Mutating a helical minibinder against bacterial cysteine dioxygenase

The starting design is a 65-residue minibinder that lays two helices across a mostly helical patch of a bacterial cysteine dioxygenase. Every structure and every verdict on binding here is computed, and none is measured.

Target sequence: MATDRKANLDKFIAALDKAVDIEPCDARCDMIKRILEQAFTHKLEILDDEHMRPADGTYARHLVHKDPAGRYSVVAMVWDVGQGTALHDHAGEWCVECVYRGLIRVTSFDLVGSPEDEIVQFKAEDSVLAGVAEAGALIPPFEYHVLENAVKDGPSVTVHVYGHELTQCHIFVPVDGGYKRETRELGYTA

Starting design: MNVKKDLKKMLEVFAEIFEFWLDSTKDKDEIDEEDLEEAIEIFRENLEILVKYLERVKRRLKKKR

Predicted structure:
Amino acid sequence: MATDRKANLDKFIAALDKAVDIEPCDARCDMIKRILEQAFTHKLEILDDEHMRPADGTYARHLVHKDPAGRYSVVAMVWDVGQGTALHDHAGEWCVECVYRGLIRVTSFDLVGSPEDEIVQFKAEDSVLAGVAEAGALIPPFEYHVLENAVKDGPSVTVHVYGHELTQCHIFVPVDGGYKRETRELGYTA
Amino acid sequence: MNVKKDLKKMLEVFAEIFEFWLDSTKDKDEIDEEDLEEAIEIFRENLEILVKYLERVKRRLKKKR
């Protein structure tokens, strides 16, 4: 007998498999966003205990599904108390993310000029709080953000759908006069 | 751009989304007013996305003329 989580994950993946072939990126991401919103609004439990395990020092990344045709990947991220990201991109890939559990503070950044500049410029937007089933699409050139756990006494969990499997990204480290771009390899938590 | 292909895929995804609601109510003998309001809202929101897509296609077709 398959567990309810396995059956739920299969339904979730079947919906994504249909959505990822929608050709216009904005329409594709709108539909993926709807899948995430409605799945988690209706409490479709797709993650097991391993997918929800926090890491020491930094947020955890757990691979949930890698599309055999390479069209997308699904990653669960676990944010323990005080954990968050640097300002980062998604290597030019589209990304749709949604809160599975807890509360996340999201701060979007608008690129000013070129991300190839020696010192990169951004303008921060006001932060927003995202709760369970609240989703966002990150489509280049509007892909830069910071995520932070906003729960004071426990972890938050998010689900991310990326175009392809994301193995690298850039982070943008504050320096005098702006930000310095650095390449970061993305692995999965052991 | 293949509007018919994309539209077919969008409609298939809408069916999968509605299945999430159906599953969430599967153990109820009767659905209540709140359940019905959720179903209506799912349909309304999905329709808004479809209309937005079709309006974008319509604007593209006007530019070609």

The binder's first helix covers the greasier part of the site. Its M10, V13, F14 and I17 gather around target M31 and I35, while its F20 reaches target A39 and L44. Along the edge, binder E16 and D23 form salt bridges with target K18 and K11. The second helix runs over more polar ground, where binder E45 and N46 meet target R34, and binder K52 and R56 pair with target D30 and D26. Each step mutates the working design, meaning the best one so far, and is compared with it.

For F20V/R56K, predicted affinity is down. Binder F20 spans target K11, I35, Q38, A39 and L44, whereas valine reaches only Q38 and H42. Lysine at 56 keeps the salt bridge to target D26 but loses arginine's packing there. The missing aromatic ring looks like the larger cost, though the two mutations are not separated. The starting design stays.

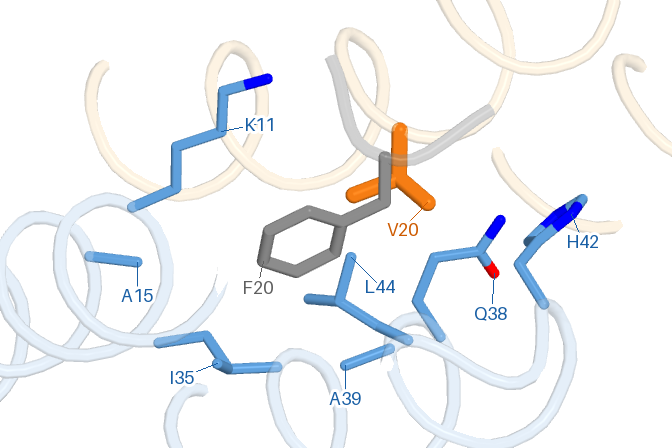
F20V beside target K11, I35, Q38, A39, H42 and L44, with the old side chain gray, the new one orange and target residues blue. Throughout, dashed lines are the polar contacts of just the one model drawn; the text follows the consensus of the predictions, so the two can differ.

Grafting M10W/N46Q onto the working design loosens its predicted grip. Methionine at 10 touches target I22 and M31, while the bulky tryptophan keeps only M31. Glutamine at 46, one methylene longer than asparagine, loses the hydrogen bond to target R34. Binder D6 also loses its bond to the backbone of target E23. Any of these could contribute, and the pair is dropped.

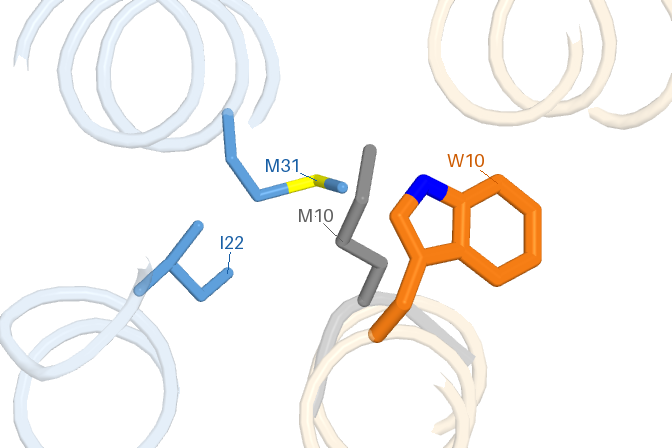
M10W with target I22 and M31.

M1R/M10L, applied to this binder, is expected to yield a looser complex. Leucine keeps methionine's contacts with target I22 and M31, and the new arginine brings the binder's previously unengaged N-terminus against target E23. The hydrogen bond from binder D6 to that residue's backbone disappears again, which may be the cost. Neither mutation is kept.

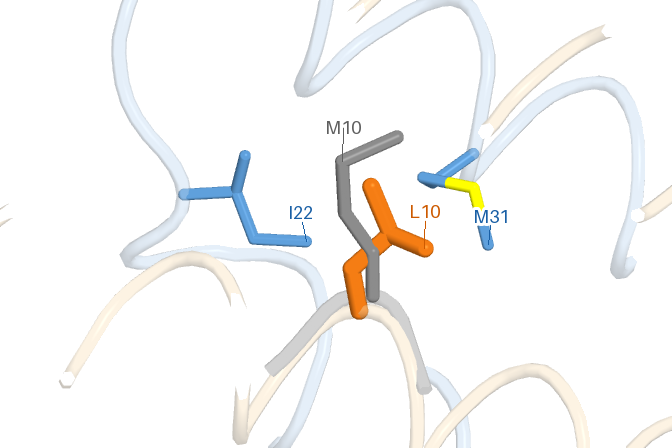
M10L with target I22 and M31.

With K9R/E19D, predicted affinity goes up. Lysine at 9 touches only target I22, but arginine also lies against K18 and D21 and forms a salt bridge with D21. At binder position 19, glutamate has no lasting partner, whereas the shorter aspartate pairs with target K11. Two added charge pairs at the rim plausibly explain the gain, although their shares are unknown. This becomes the working design.

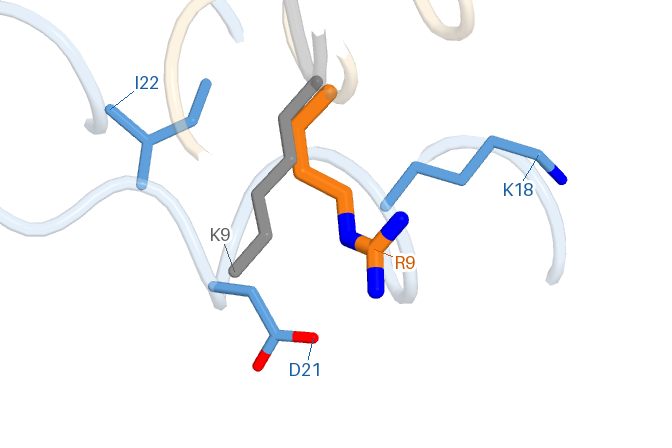
K9R with target K18, D21 and I22.

Adding I17F/E38F weakens the modelled hold on the target. Phenylalanine at 17 meets the same target residues as isoleucine, R34, I35 and Q38, but binder F20 loses target I35 and binder F14 loses target M31, which suggests crowding. At binder position 38, the ring still touches target H42 but cannot make glutamate's hydrogen bond to it. Both are discarded.

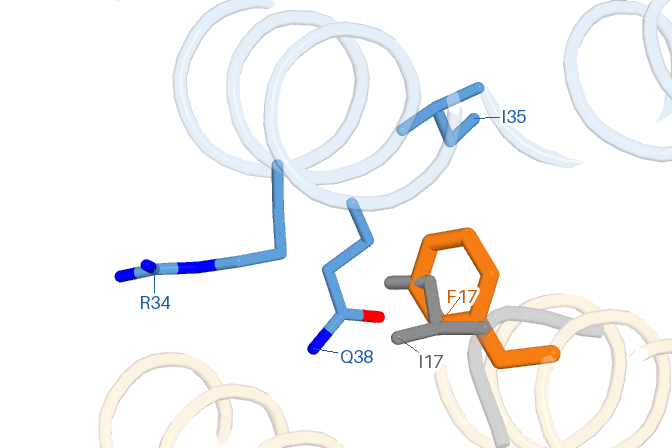
I17F with target R34, I35 and Q38.

R9A/E45R yields a binder predicted to be about equivalent to the working design. Alanine at 9 keeps target I22 and gives up K18 and D21. Arginine at 45 puts a positive charge beside target R34, its position's former salt bridge partner, but finds target E37 instead. That pairing and new packing by binder I49 on target D30 and M31 may offset the losses. The working design keeps R9 and E45.

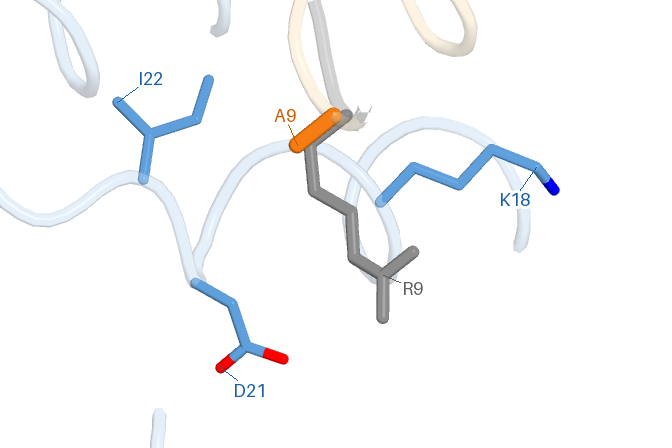
R9A with target K18, D21 and I22.

For E16I/N46D, computed affinity rises. Glutamate at 16 touches target A15 and pairs with K18, while isoleucine lies across K11, A14 and A15. Two alanines and a lysine's hydrocarbon stem make a natural bed for a nonpolar side chain, and binder E12 takes over the salt bridge to target K18. Aspartate at 46 turns a hydrogen bond with target R34 into a salt bridge with almost no change of shape. Either could drive the gain, and both are carried forward.

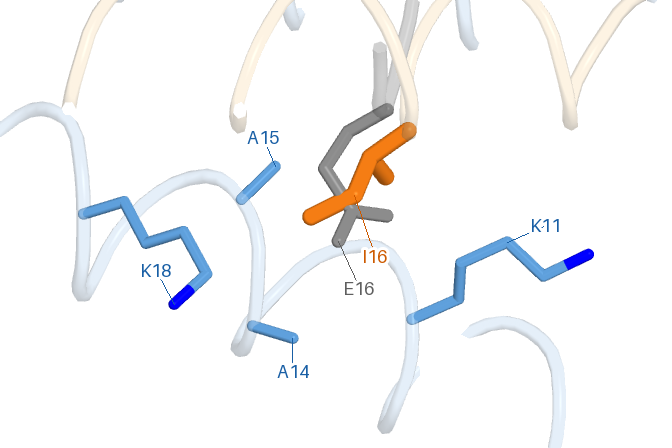
E16I with target K11, A14, A15 and K18.

Grafting K26P/L61K onto the working design leaves its predicted grip essentially unchanged. Binder position 26 is in the loop between the helices, and 61 is near the end of the second. Neither has a steady contact with the target before or after, so a flat result is unsurprising. The pair is not adopted.

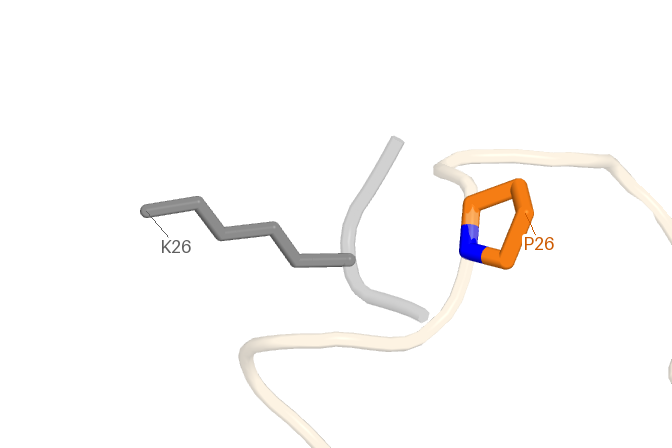
K26P, with the old binder laid onto the new pose and no target residue near enough to draw.

F14S/E45Y gives what is modelled as a looser binder. Serine at 14 hardly reaches target M31, which the phenylalanine ring rests against. Tyrosine at 45 still leans on target R34 but has no charge to pair with it. Binder I16 also slips off target K11 and A14. With nonpolar and ionic contacts lost together, the blame cannot be divided, and the working design stands.

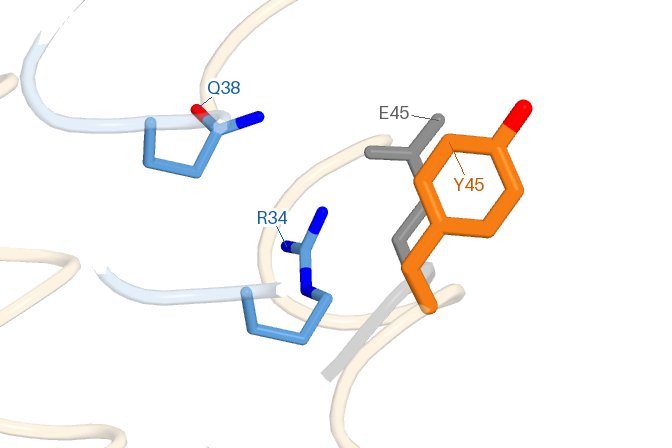
E45Y with target R34 and Q38.

With D6N/E12D, predicted affinity is flat. Asparagine at 6 keeps both the contact with target I22 and the hydrogen bond to the E23 backbone, so that interaction appears not to need a charge. Aspartate at 12 lies against target K18 and pairs with it just as glutamate does. Neither is taken up.

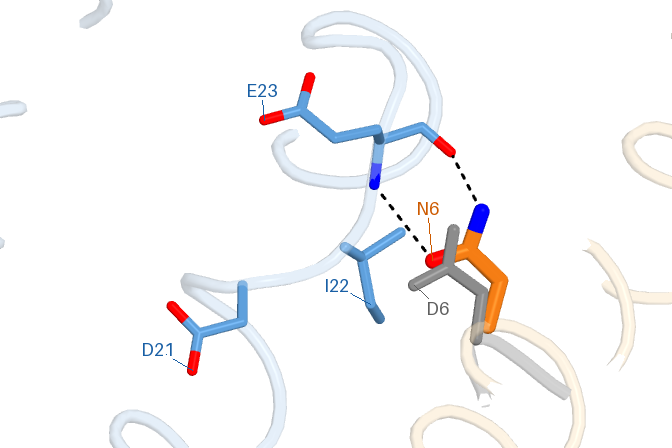
D6N with target D21, I22 and E23.

Putting E12D/L36I into the working design leaves its computed hold about the same. The shorter acid again preserves the salt bridge to target K18, and binder position 36, on the second helix, stays out of the interface as either leucine or isoleucine. Position 12 seems to accept either acid. The working design is unchanged.

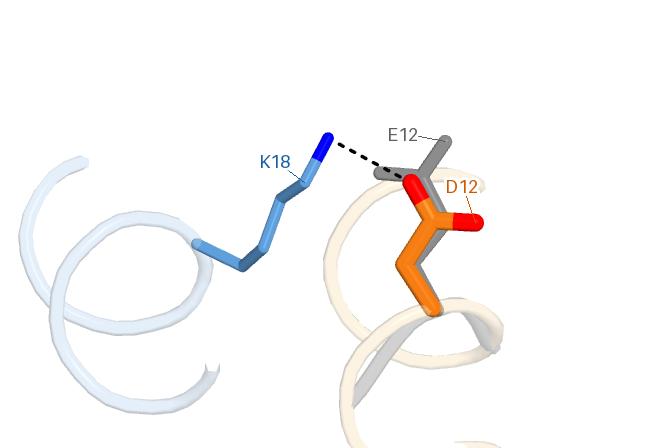
E12D with target K18.

V13I/W21H is expected to yield a binder on a par with the working design. Isoleucine at 13 fits among the same target residues as valine, K18, A19, M31 and I35, so there is apparently room for one more carbon. Histidine at 21 keeps tryptophan's contact with target H42 and adds a hydrogen bond, and binder R9 regains a salt bridge to target D21. These additions bring no clear benefit, and the pair is left out.

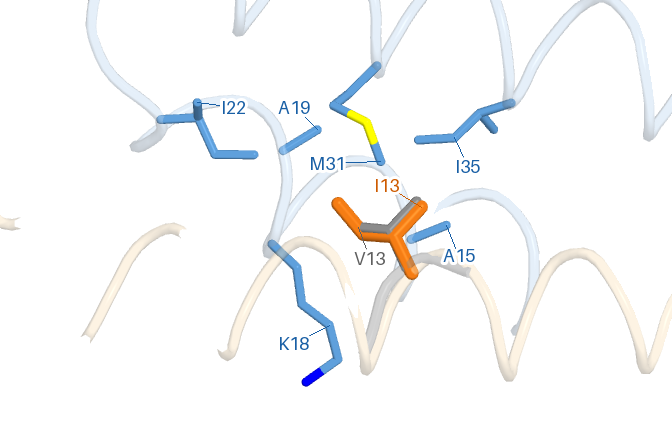
V13I with target K18, A19, M31 and I35.

For D6E/F20H, predicted affinity falls sharply. Glutamate at 6 retains target I22 and the backbone bond to E23. Histidine at 20, however, keeps only target K11, losing I35, Q38, A39 and L44, and binder D19 loses its salt bridge to target K11. The likeliest reading is that a smaller, polar ring is a poor match for this largely hydrophobic patch. Both mutations are dropped.

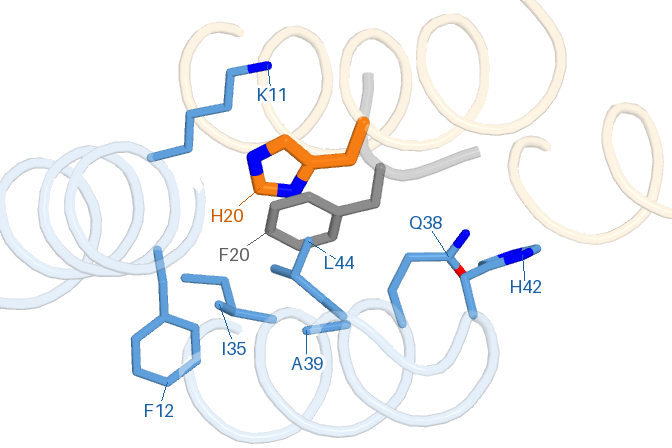
F20H with target K11, I35, Q38, A39 and L44.

Grafting W21H/R56G onto the working design makes little difference to its predicted grip. Histidine at 21 again hydrogen bonds to target H42. Glycine at 56 removes both the packing and the salt bridge with target D26, while binder R60 comes to rest on target P24. The D26 pairing therefore looks dispensable, unless the new contacts are compensating for it. Nothing is carried forward.

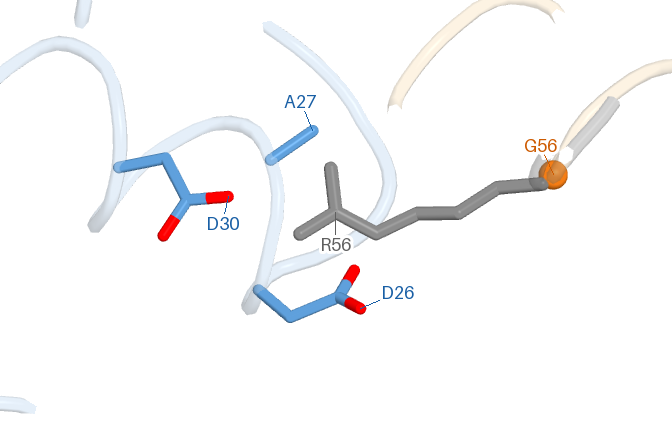
R56G with target D26, A27 and D30.

D6K/I17L, applied to this binder, yields weaker predicted binding. Lysine at 6 touches target E23 but loses the backbone hydrogen bond and I22, and binder R9 comes away from target D21 and I22. Leucine at 17 keeps target R34, I35 and Q38. The contacts point toward position 6, although leucine's different branching could matter too. The pair is discarded.

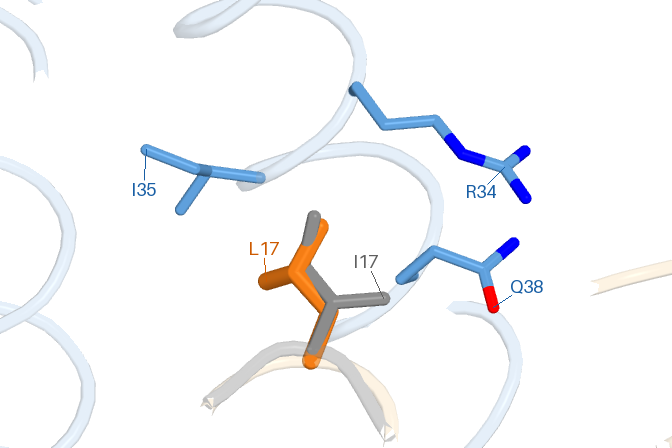
I17L with target R34, I35 and Q38.

With E12P/V13S, computed affinity is far down. Serine at 13 makes a hydrogen bond to the backbone of target A15 but surrenders valine's packing against K18, A19, M31 and I35. Proline at 12 still touches target K18 without the salt bridge, and prolines generally strain the middle of a helix. Lost hydrophobic burial and a disturbed helix are both credible causes. The working design stays.

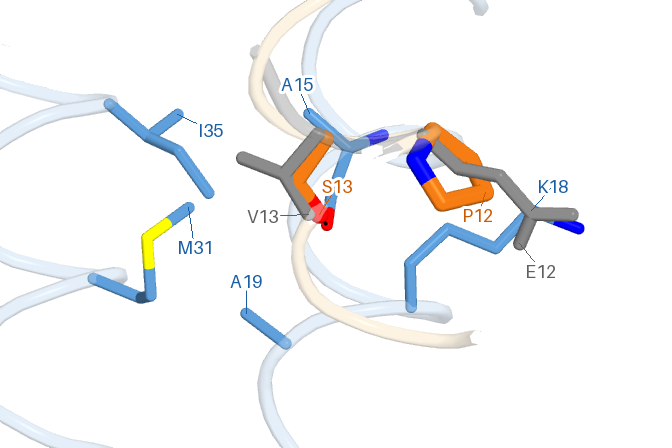
V13S and E12P with target A15, K18, A19, M31 and I35.

Adding E45L/R56K loosens the modelled grip. Leucine at 45 touches target R34 but cannot form glutamate's salt bridge, while lysine at 56 still pairs with target D26 and loses only the packing. Since glycine is tolerated at 56, position 45 is the stronger suspect. Both uncharged replacements there appear in poorer designs, whereas arginine, which finds another ionic partner, does not. Neither mutation is kept.

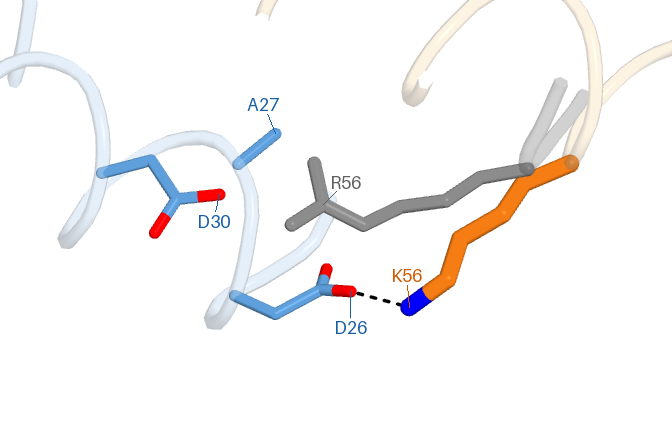
R56K with target D26, A27 and D30.

I42E/D46W is predicted to yield a looser binder. Glutamate at 42 trades a backbone hydrogen bond to target R34 and contact with H42 for a salt bridge to R34 and a hydrogen bond to Q38. Tryptophan at 46 settles on target M31, abandoning R34, and binder E45 loses its salt bridge to that arginine too. The new pairing apparently does not make up for those lost, and the mutations are dropped.

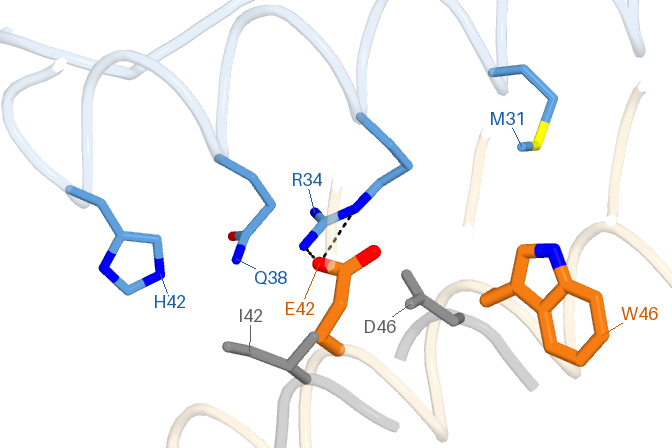
I42E and D46W with target M31, R34, Q38 and H42.

The best design overall is thus the starting sequence with K9R/E16I/E19D/N46D. It is predicted to bind far better than the start, and its interface is modelled with confidence.

Final design: MNVKKDLKRMLEVFAIIFDFWLDSTKDKDEIDEEDLEEAIEIFREDLEILVKYLERVKRRLKKKR

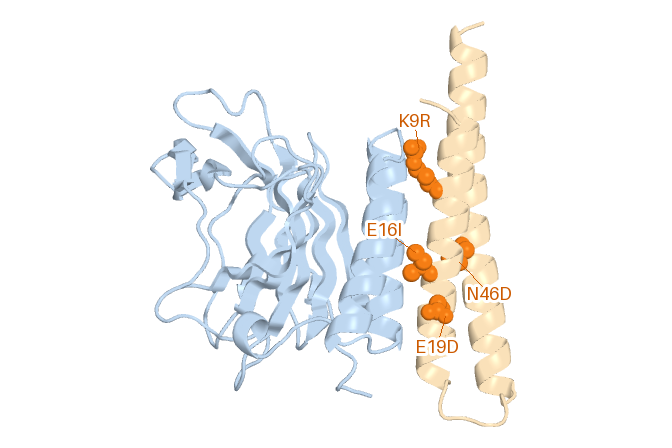
The whole final complex, with the target pale blue, the binder pale orange and the side chains that differ from the start as orange spheres.

For this target, the predictions favor a hydrophobic face on the first helix with matched charges around it. The clearest anchors are binder positions 13 and 20: valine or isoleucine against target A19, M31 and I35, and phenylalanine reaching target I35, A39 and L44. Binder M10, F14 and I17 complete that face, and I16 extends it over target A14 and A15. Because the mutations all come in pairs, these assignments are inferences.

Around that core, the predictions favor acids at binder 12 for target K18, at 19 and 23 for target K11, and at 45 and 46 for target R34. Binder position 6 is best served by a side chain that hydrogen bonds to the backbone of target E23, with aspartate and asparagine about equal. Positions 9, 21 and 56 look more forgiving. The main things to avoid are polar residues at 13 or 20 and proline within the first helix, which accompany the largest predicted losses. Smaller side chains at 14 or 20, bulky aromatics at 10, 17 or 46, uncharged residues at 45 and lysine at 6 also turn up in designs expected to bind more weakly.